# Shaping a nanobody around a helical leucine

A leucine sits on a helix of an HD domain-containing protein, with histidines a turn or two before it and glutamates close by. That greasy side chain in polar surroundings marks the site faced by our nanobody binder.

The target: MLVTYTGKAFDYNNITKESICVDDIAHSLAHINRFVGHSSRPYSVGEHVLWCLYMAKELGYSTRLQLLTLIHDFEEAYTGDCPTPLKVLLPEFSVIAKKVENAIYEHIGIEPPTAEEKYLIKRIDLTMLAIEMRDLTLHAYHEFVDEHTYTDFLNSPNFDLNNVTFNIPRTLSMSVKHSYHQLMLELTLEGEK

The starting binder: QVQLQESGGGLVQAGGSLRLSCAASGTTRPIQIMGWYRQAPGKERELVAGILLEGYTKYADSVKGRFTISRDNAKNTVYLQMNSLKPEDTAVYYCAVFIPPEDGKGPLERYWGQGTQVTVSS

Folding the sequences together gives this model.
């Protein structure tokens, strides 16, 4: 039984839409570092999803696709960030992560992404990975660049992760929460744009 | 069955103020989003303002700084304080509420009020 930031009990043996709290997600993501903490500076899942959202906005993605992009790693608030090389060795981890993901869509009241939407979110996610590898690790980031990469963002001065001023966990938590609520209001009140 | 009752409309001089109210009844499910829309003669209905259960708000650009949306969650009631009214604010104002489906699956369900007339004279 996990007790979350807001004091809510989370039972991994009984994951439902009632288990989910967006305040807990925003707080947790701001404190979970990517790359198992091996990046040159602290780099949270919270910061990652905000960069992904910024890219989605620059690409002119619909409100629905922006929301789906923001929330695409929200299940990590309950599972932690597990790198792909380790995750492939732990199939039961992926089963639990999928249950959390589904509970999040049910809690939010939004349809899960279509195959096309998943592809578009993955393009953003992999483009951000290349930028993250370039700026925050010793990886040869070109190994993560392919024909699906948004190379204009890879070359953009607006995506310089070494010059970031909002990586403080409280600020990131508030930004994730505010972005989520504004996208939910926009989508619900004005529909898909 | 969800029912919405708007009140507070009427005739007012330009520069004046009105406060609209909308009370929702007939549900025990929490109302996630409440909002106000308006429709002027010959125009399409447009969003005026919306508010989440958590208090986050969104306003149409044309009303920012003049209108304030608020809600009383204990009464399932949403309010629209309209200040500095202009003739172009003349419209039928509709309350809307957005509620999770009973089975918890799928998009929020939208329910409309009957509308209340606001007329701003020059």
């Amino acid at each position: 039984m996990l007790v979350t930031y807001t004091g809510k009990a989370f039972d991994y043996n009984n994951i439902t839409k009632e288990s989910i709290c967006v305040d807990d997600i925003a707080h947790s993501l701001a404190h979970i570092n990517r790359f198992v903490g091996h990046s040159s500076r602290p780099y949270s899942v919270g910061e990652h999803v905000l960069w992904c959202l910024y890219m989605a906005k620059e690409l002119g993605y619909s409100t629905r696709l922006q929301l789906l992009t923001l929330i695409h790693d929200f299940e990590e608030a309950y599972t932690g960030d597990c790198p792909t090389p380790l995750k492939v060795l732990l199939p039961e981890f992926s089963v639990i992560a999928k249950k959390v993901e589904n509970a999040i869509y049910e809690h939010i009241g939004i349809e899960p992404p279509t195959a096309e939407e998943k592809y578009l979110i993955k393009r953003i996610d992999l483009t951000m990975l290349a930028i993250e590898m370039r700026d925050l690790t010793l990886h040869a980031y070109h190994e993560f660049v392919d024909e699906h990469t948004y190379t204009d963002f890879l070359n953009s001065p607006n995506f310089d992760l070494n010059n970031v001023t909002f990586n403080i966990p409280r600020t990131l938590s508030m930004s994730v929460k505010h972005s989520y609520h504004q996208l939910m209001l926009e989508l619900t009140l004005e529909g898909e744009k | 069955q969800v029912q919405l009752q708007e009140s507070g409309g009427g005739l007012v001089q330009a520069g004046g103020s009105l406060r609209l109210s909308c009370a929702a009844s007939g549900t025990t499910r929490p109302i996630q989003i409440m909002g106000w829309y308006r429709q002027a003669p010959g125009k399409e209905r447009e969003l005026v303002a919306g508010i989440l259960l958590e208090g986050y708000t969104k306003y149409a650009d044309s009303v920012k700084g003049r209108f304030t949306i608020s809600r009383d969650n204990a009464k399932n009631t949403v309010y629209l304080q309209m200040n500095s009214l202009k003739p172009e604010d003349t419209a039928v104002y509709y309350c809307a509420v957005f509620i999770p489906p009973e089975d918890g699956k799928g998009p929020l369900e939208r329910y409309w009020g009957q509308g209340t007339q606001v007329t701003v004279s020059s």

Nothing here is measured: every structure and every verdict on binding comes from computation. Numbering is sequential along each chain rather than by an antibody scheme. Substituted residues are the binder's, and the residues they touch are the target's. Each design is built on the baseline, the best binder so far, and compared with it.

## 1. Positions 58 and 107

Arginine goes in place of both Lys58 and Pro107. The lysine, in CDR2, rests on Leu185, Glu186 and Glu190, forming a salt bridge with the last; the CDR3 proline grazes Gly109 and Glu111.

Probably, the pair leaves the binder holding the target more tightly, and it becomes the baseline. Arg58 bridges both glutamates, despite the target's positive Lys193 nearby, while Arg107 makes only light contact. Arginine's broad charged tip may suit this acidic patch, though neither substitution is tested alone.

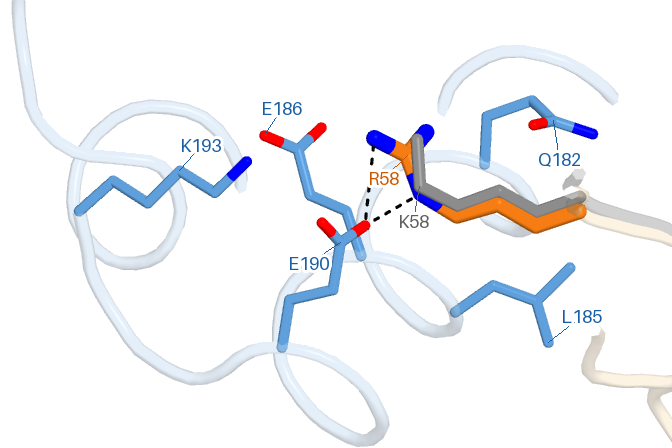
Arginine (orange) in place of Lys58 (gray), with target residues including Glu186 and Glu190 in blue. Dashes in these pictures mark polar contacts in a single prediction; the description keeps to bonds found in a majority of the models.

## 2. Positions 57 and 106

This design has aspartate in place of Thr57, whose backbone hydrogen-bonds to Gln182, and tyrosine in place of Gly106, which skims Gly109 through Glu111.

Predicted binding stays level, so the baseline stands. Tyr106 lies against several target residues and forms a backbone bond with Ile110, but Asp57 loses the Gln182 bond. The changes may cancel, or both may matter little.

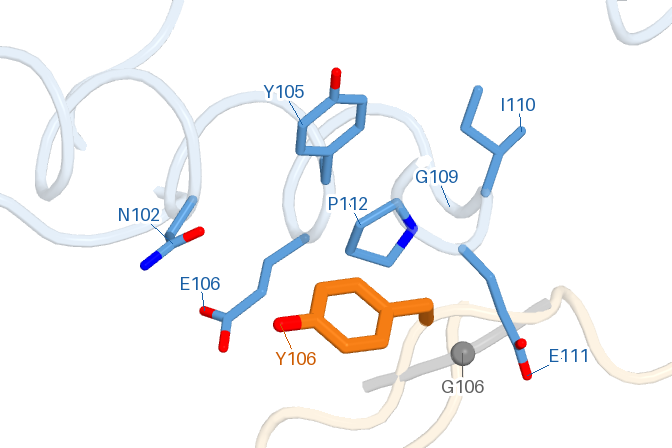
Tyrosine in place of Gly106, near the target's Tyr105, Glu106 and Ile110.

## 3. Positions 51 and 52

Here we have lysine in place of Ile51, which brushes Leu185, and serine in place of Leu52, which leans on His181 and Leu185.

As a result, predicted affinity is gained, and both substitutions carry forward. The new residues hardly reach Leu185, but the binder's Tyr56 now settles against His178 and Gln182. Less bulk at 52 may make room for it.

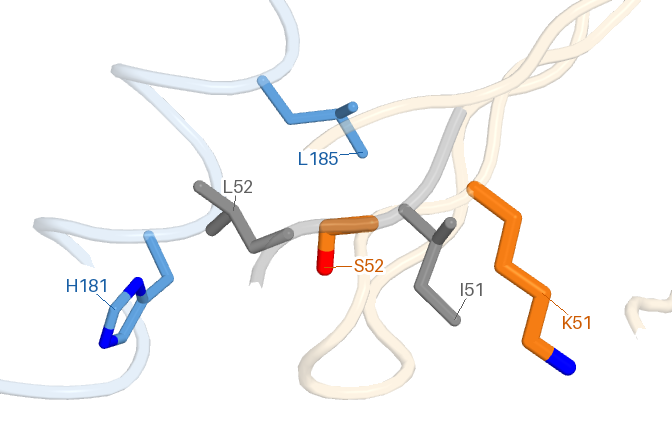
Serine in place of Leu52 and lysine in place of Ile51, beside the target's His181 and Leu185.

## 4. Positions 57 and 110

Next come valine in place of Thr57, now only grazing Gln182 and Leu185, and lysine in place of Arg110, which skims Glu192.

The binder probably holds just as tightly, and the baseline stays. Val57 makes the backbone bond to Gln182, and Lys110 has no lasting contact. Threonine's hydroxyl looks dispensable.

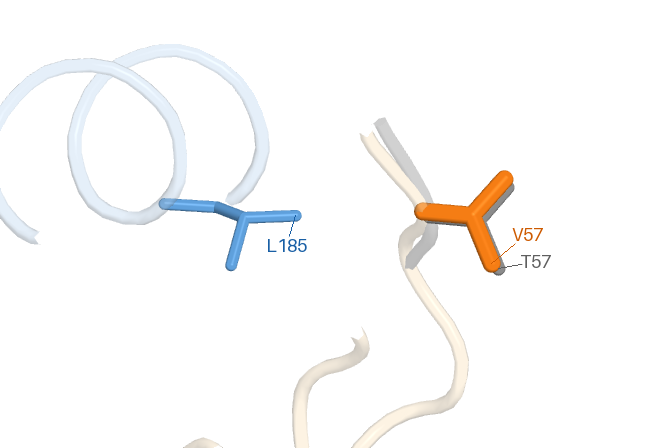
Valine in place of Thr57, beside the target's Leu185.

## 5. Positions 57 and 110 again

The same two light contacts are altered, with asparagine in place of Thr57 and lysine in place of Arg110.

Modelled binding holds steady, leaving the baseline intact. Asn57 bonds to Gln182 as valine does, and Lys110 again finds no partner. A backbone bond plausibly cares little about side-chain polarity.

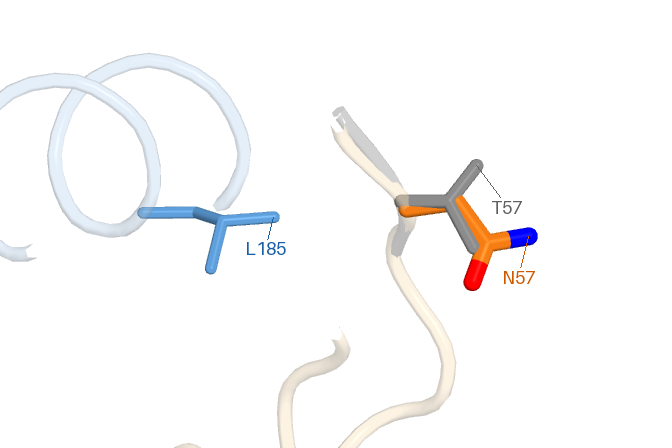
Asparagine in place of Thr57, beside the target's Leu185.

## 6. Positions 58 and 98

This design puts asparagine in place of Arg58, which bridges Glu186 and Glu190, and serine in place of Phe98, which covers Thr188 and Leu189.

Predicted affinity is lost, and the design is set aside. Asn58 hydrogen-bonds to Glu186 but forms no salt bridges, and Ser98 scarcely reaches Thr188. Losing the charge, the aromatic cover or both could explain it.

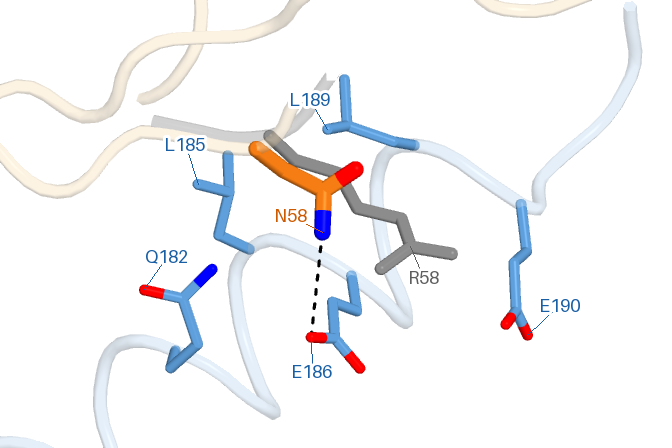
Asparagine in place of Arg58, near the target's Leu185, Glu186 and Glu190.

## 7. Positions 98 and 110

Now arginine goes in place of Phe98, the ring over Thr188 and Leu189, and alanine in place of Arg110, at the edge of Glu192.

Probably, this leaves the binder holding far less tightly, and neither substitution stays. Arg98 forms a salt bridge with Glu192 but leaves Leu189, and the binder's Tyr37 also stops packing on that leucine. Ala110 still only grazes Glu192. A charge pair seems poor payment for hydrophobic contact.

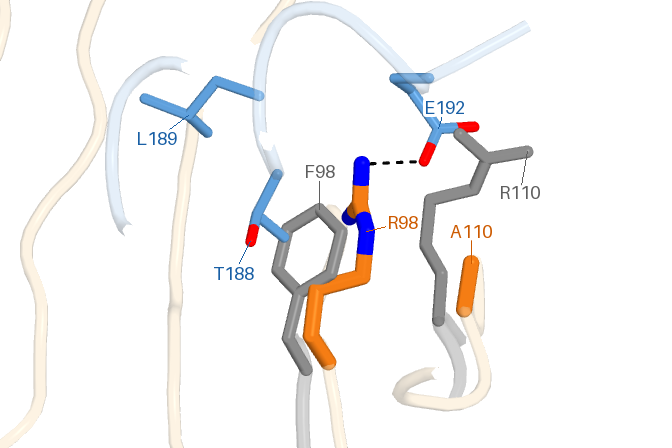
Arginine in place of Phe98 and alanine in place of Arg110, with the target's Thr188, Leu189 and Glu192.

## 8. Positions 52 and 104

We try glycine in place of Ser52, which brushes Leu185, and tyrosine in place of Gly104, which brushes Lys17.

Predicted binding drops sharply, so the baseline stands. Tyr104 gains a backbone bond to Lys17, but the binder's Arg58 loses its Glu190 bridge and its Tyr56 leaves Gln182. Similar losses are tolerated in other designs, so adding or removing a flexible glycine may instead be unsettling a loop.

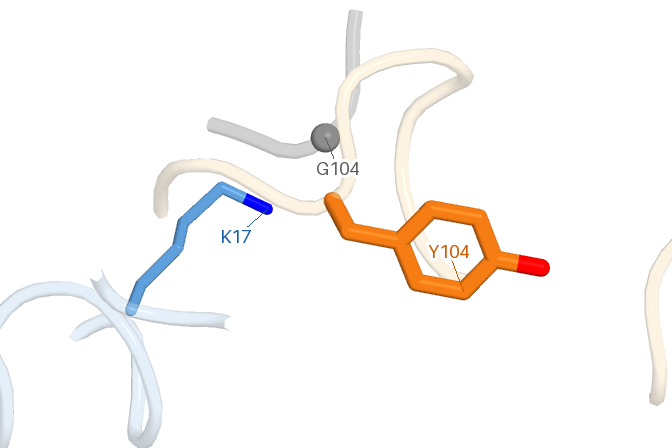
Tyrosine in place of Gly104, beside the target's Lys17.

## 9. Positions 106 and 110

Asparagine goes in place of Gly106 and serine in place of Arg110, which lightly touch Gly109 and Glu192, respectively.

Computed affinity is neither gained nor lost, and the baseline remains. Asn106 hydrogen-bonds to the backbone of Glu106 and His107, and Ser110 to Glu192, while packing on Leu189 and Glu190 thins. The new bonds may merely replace bonds to water.

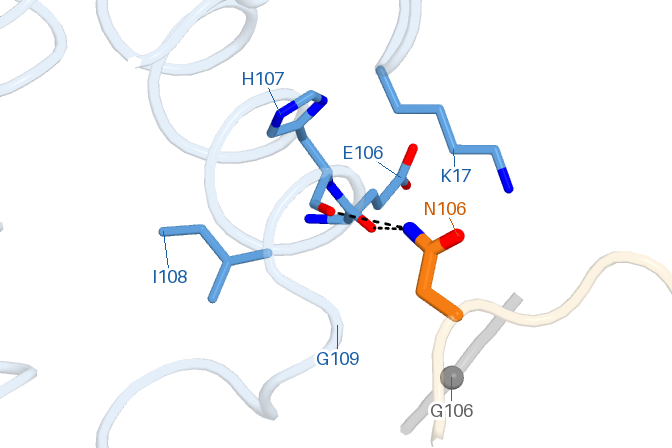
Asparagine in place of Gly106, near the target's Glu106 and His107.

## 10. Positions 57 and 107

This design has tyrosine in place of Thr57, loosely against Gln182 and Leu185, and glutamate in place of Arg107, which skims Gly109.

The binder is expected to hold just as tightly, so nothing carries forward. Tyr57 makes the Gln182 backbone bond, Glu107 still skims Gly109, and the binder's Arg58 loses its Glu190 bridge. Charge at 107 seems unimportant on this baseline.

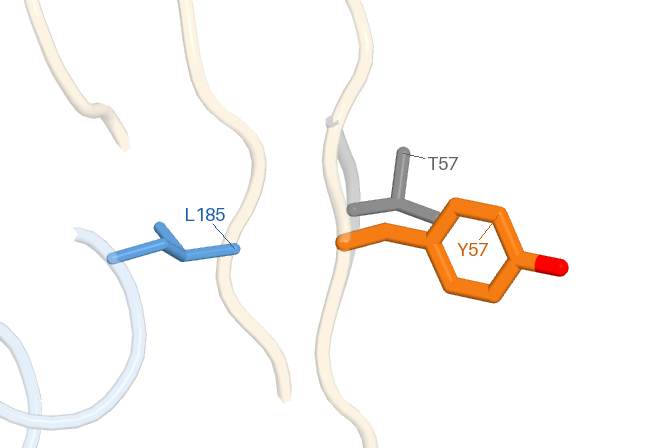
Tyrosine in place of Thr57, beside the target's Leu185.

## 11. Positions 50 and 110

Here serine goes in place of Gly50, just touching Leu185 and Leu189, and asparagine in place of Arg110, just touching Glu192.

Predicted binding falls steeply, and the design is dropped. No reliable bound arrangement emerges, so there are no contacts to read. Since 110 tolerates lysine and serine, crowding at 50 is the likelier cause.

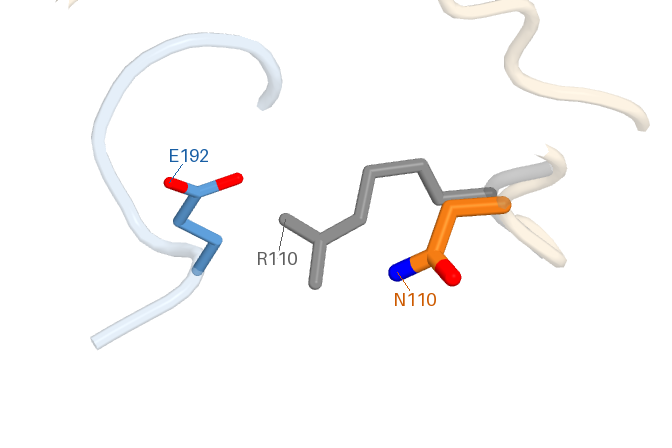
Asparagine in place of Arg110 near the target's Glu192, with the variant laid onto the earlier pose.

## 12. Positions 33 and 108

Valine goes in place of Ile33, the CDR1 residue against Leu185, Thr188 and Leu189, and proline in place of Leu108, which grazes Thr188.

With these substitutions, predicted affinity is gained, giving a new baseline. Val33 keeps all three contacts. Pro108 has no steady partner, but the binder's Arg107 now rests on Gly109 and hydrogen-bonds to Thr188 and the backbone of Ile108. Proline may brace the loop, though valine could contribute too.

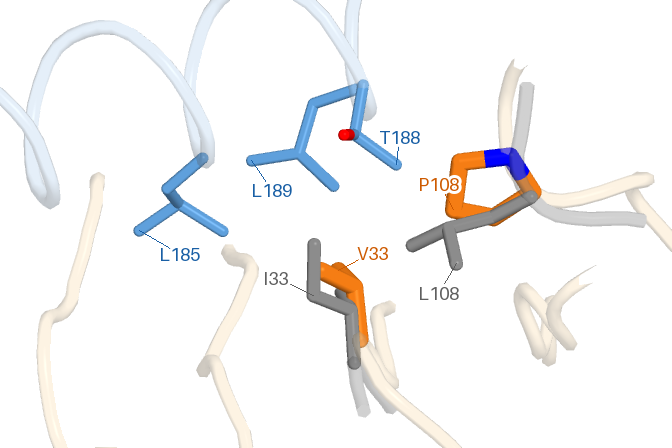
Valine in place of Ile33 and proline in place of Leu108, with the target's Leu185, Thr188 and Leu189.

## 13. Positions 51 and 57

Next are alanine in place of Lys51, which brushes Leu185, and phenylalanine in place of Thr57, again bonded through its backbone to Gln182.

Probably, the binder holds just as tightly, and the baseline stays. Both contacts persist, suggesting that neither side chain does much at the interface.

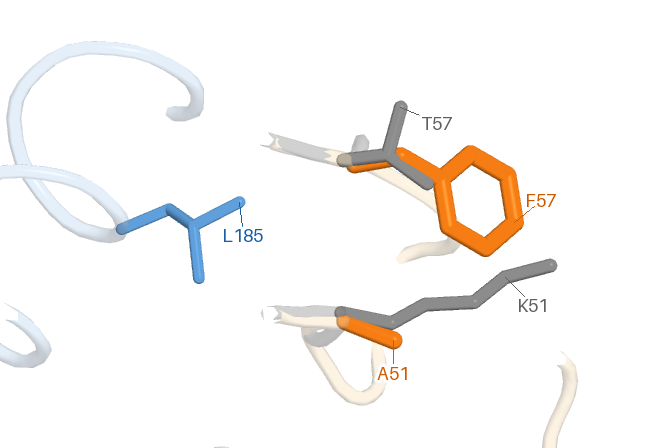
Phenylalanine in place of Thr57 and alanine in place of Lys51, near the target's Leu185.

## 14. Positions 33 and 56

This design puts asparagine in place of Val33, against Leu185, Thr188 and Leu189, and valine in place of Tyr56, which lies on His178 and His181 and hydrogen-bonds to the former.

Modelled binding drops a long way, and both are discarded. Asn33 keeps only Leu185. Val56 touches both histidines, Gln182 and Leu185, but cannot make the hydrogen bond. Either a polar group among leucines or the missing tyrosine could be responsible.

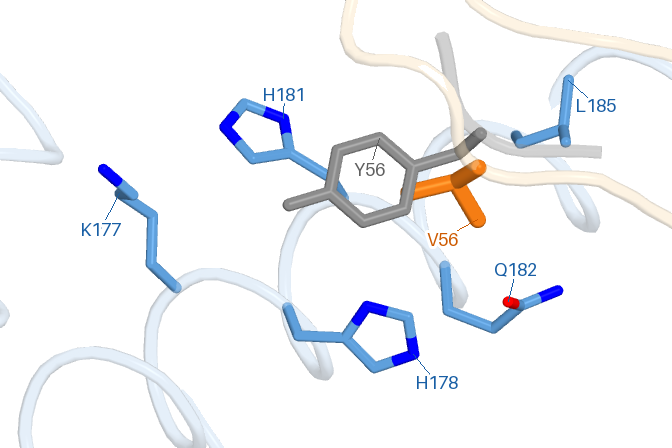
Valine in place of Tyr56, near the target's His178, His181, Gln182 and Leu185.

## 15. Positions 50 and 105

We try leucine in place of Gly50, close to Leu185 and Leu189, and histidine in place of Lys105, which skims Lys17.

Much of the predicted affinity is lost, so the baseline stands. The binder docks differently, with Leu50 grazing Leu189 and His105 against the target's His107. As with serine, there may be no room for a side chain at 50.

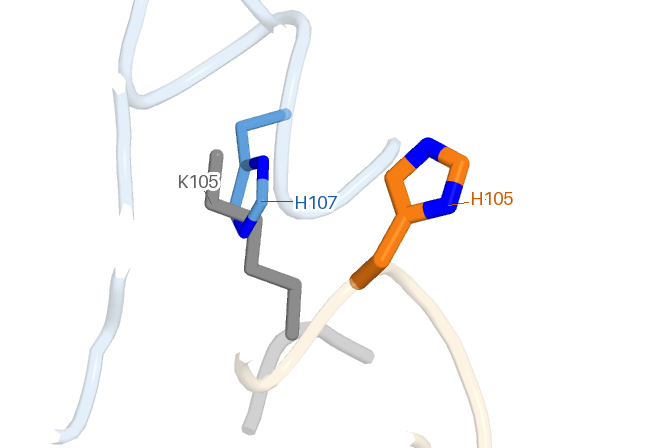
Histidine in place of Lys105 beside the target's His107, with the old binder laid onto the new pose.

## What this target wants

Design 12 is the best overall, with a confidently modelled interface and far stronger predicted binding than the start. It carries Val33, Lys51, Ser52, Arg58, Arg107 and Pro108.

Its sequence: QVQLQESGGGLVQAGGSLRLSCAASGTTRPIQVMGWYRQAPGKERELVAGKSLEGYTRYADSVKGRFTISRDNAKNTVYLQMNSLKPEDTAVYYCAVFIPPEDGKGRPERYWGQGTQVTVSS

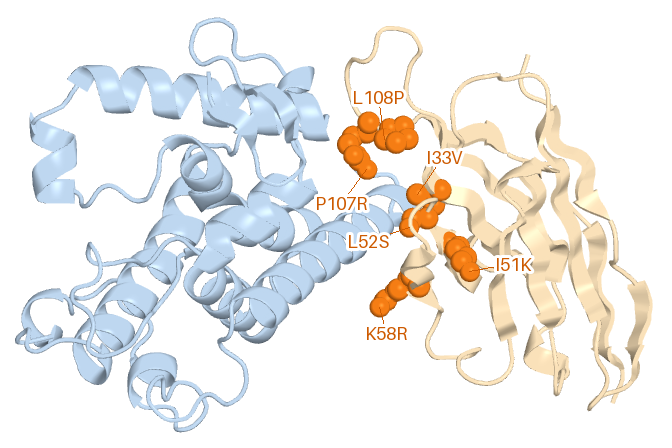
The final complex, with the target pale blue, the binder pale orange and side chains that differ from the start as orange spheres.

The predictions favor hydrophobic cover for the target's Leu185, Thr188 and Leu189, supplied by the binder's Val33 and Phe98. Its framework helps, with Leu47 against Leu189 and Tyr37 bonded to that residue's backbone.

Around this core, they favor tyrosine at 56 for the target's histidines, serine at 52, and arginine at 58, which in the final model packs on Glu186 and Leu189 without its earlier salt bridges. In CDR3, they favor Arg107 beside Pro108, reaching the target's Ile108 and Thr188. Binder positions 51, 57, 106 and 110 look permissive.

With the caution that every substitution comes paired with another, the predictions argue against polar or charged residues at 33 and 98, any side chain at 50, and trading hydrophobic packing for polar contacts at the rim.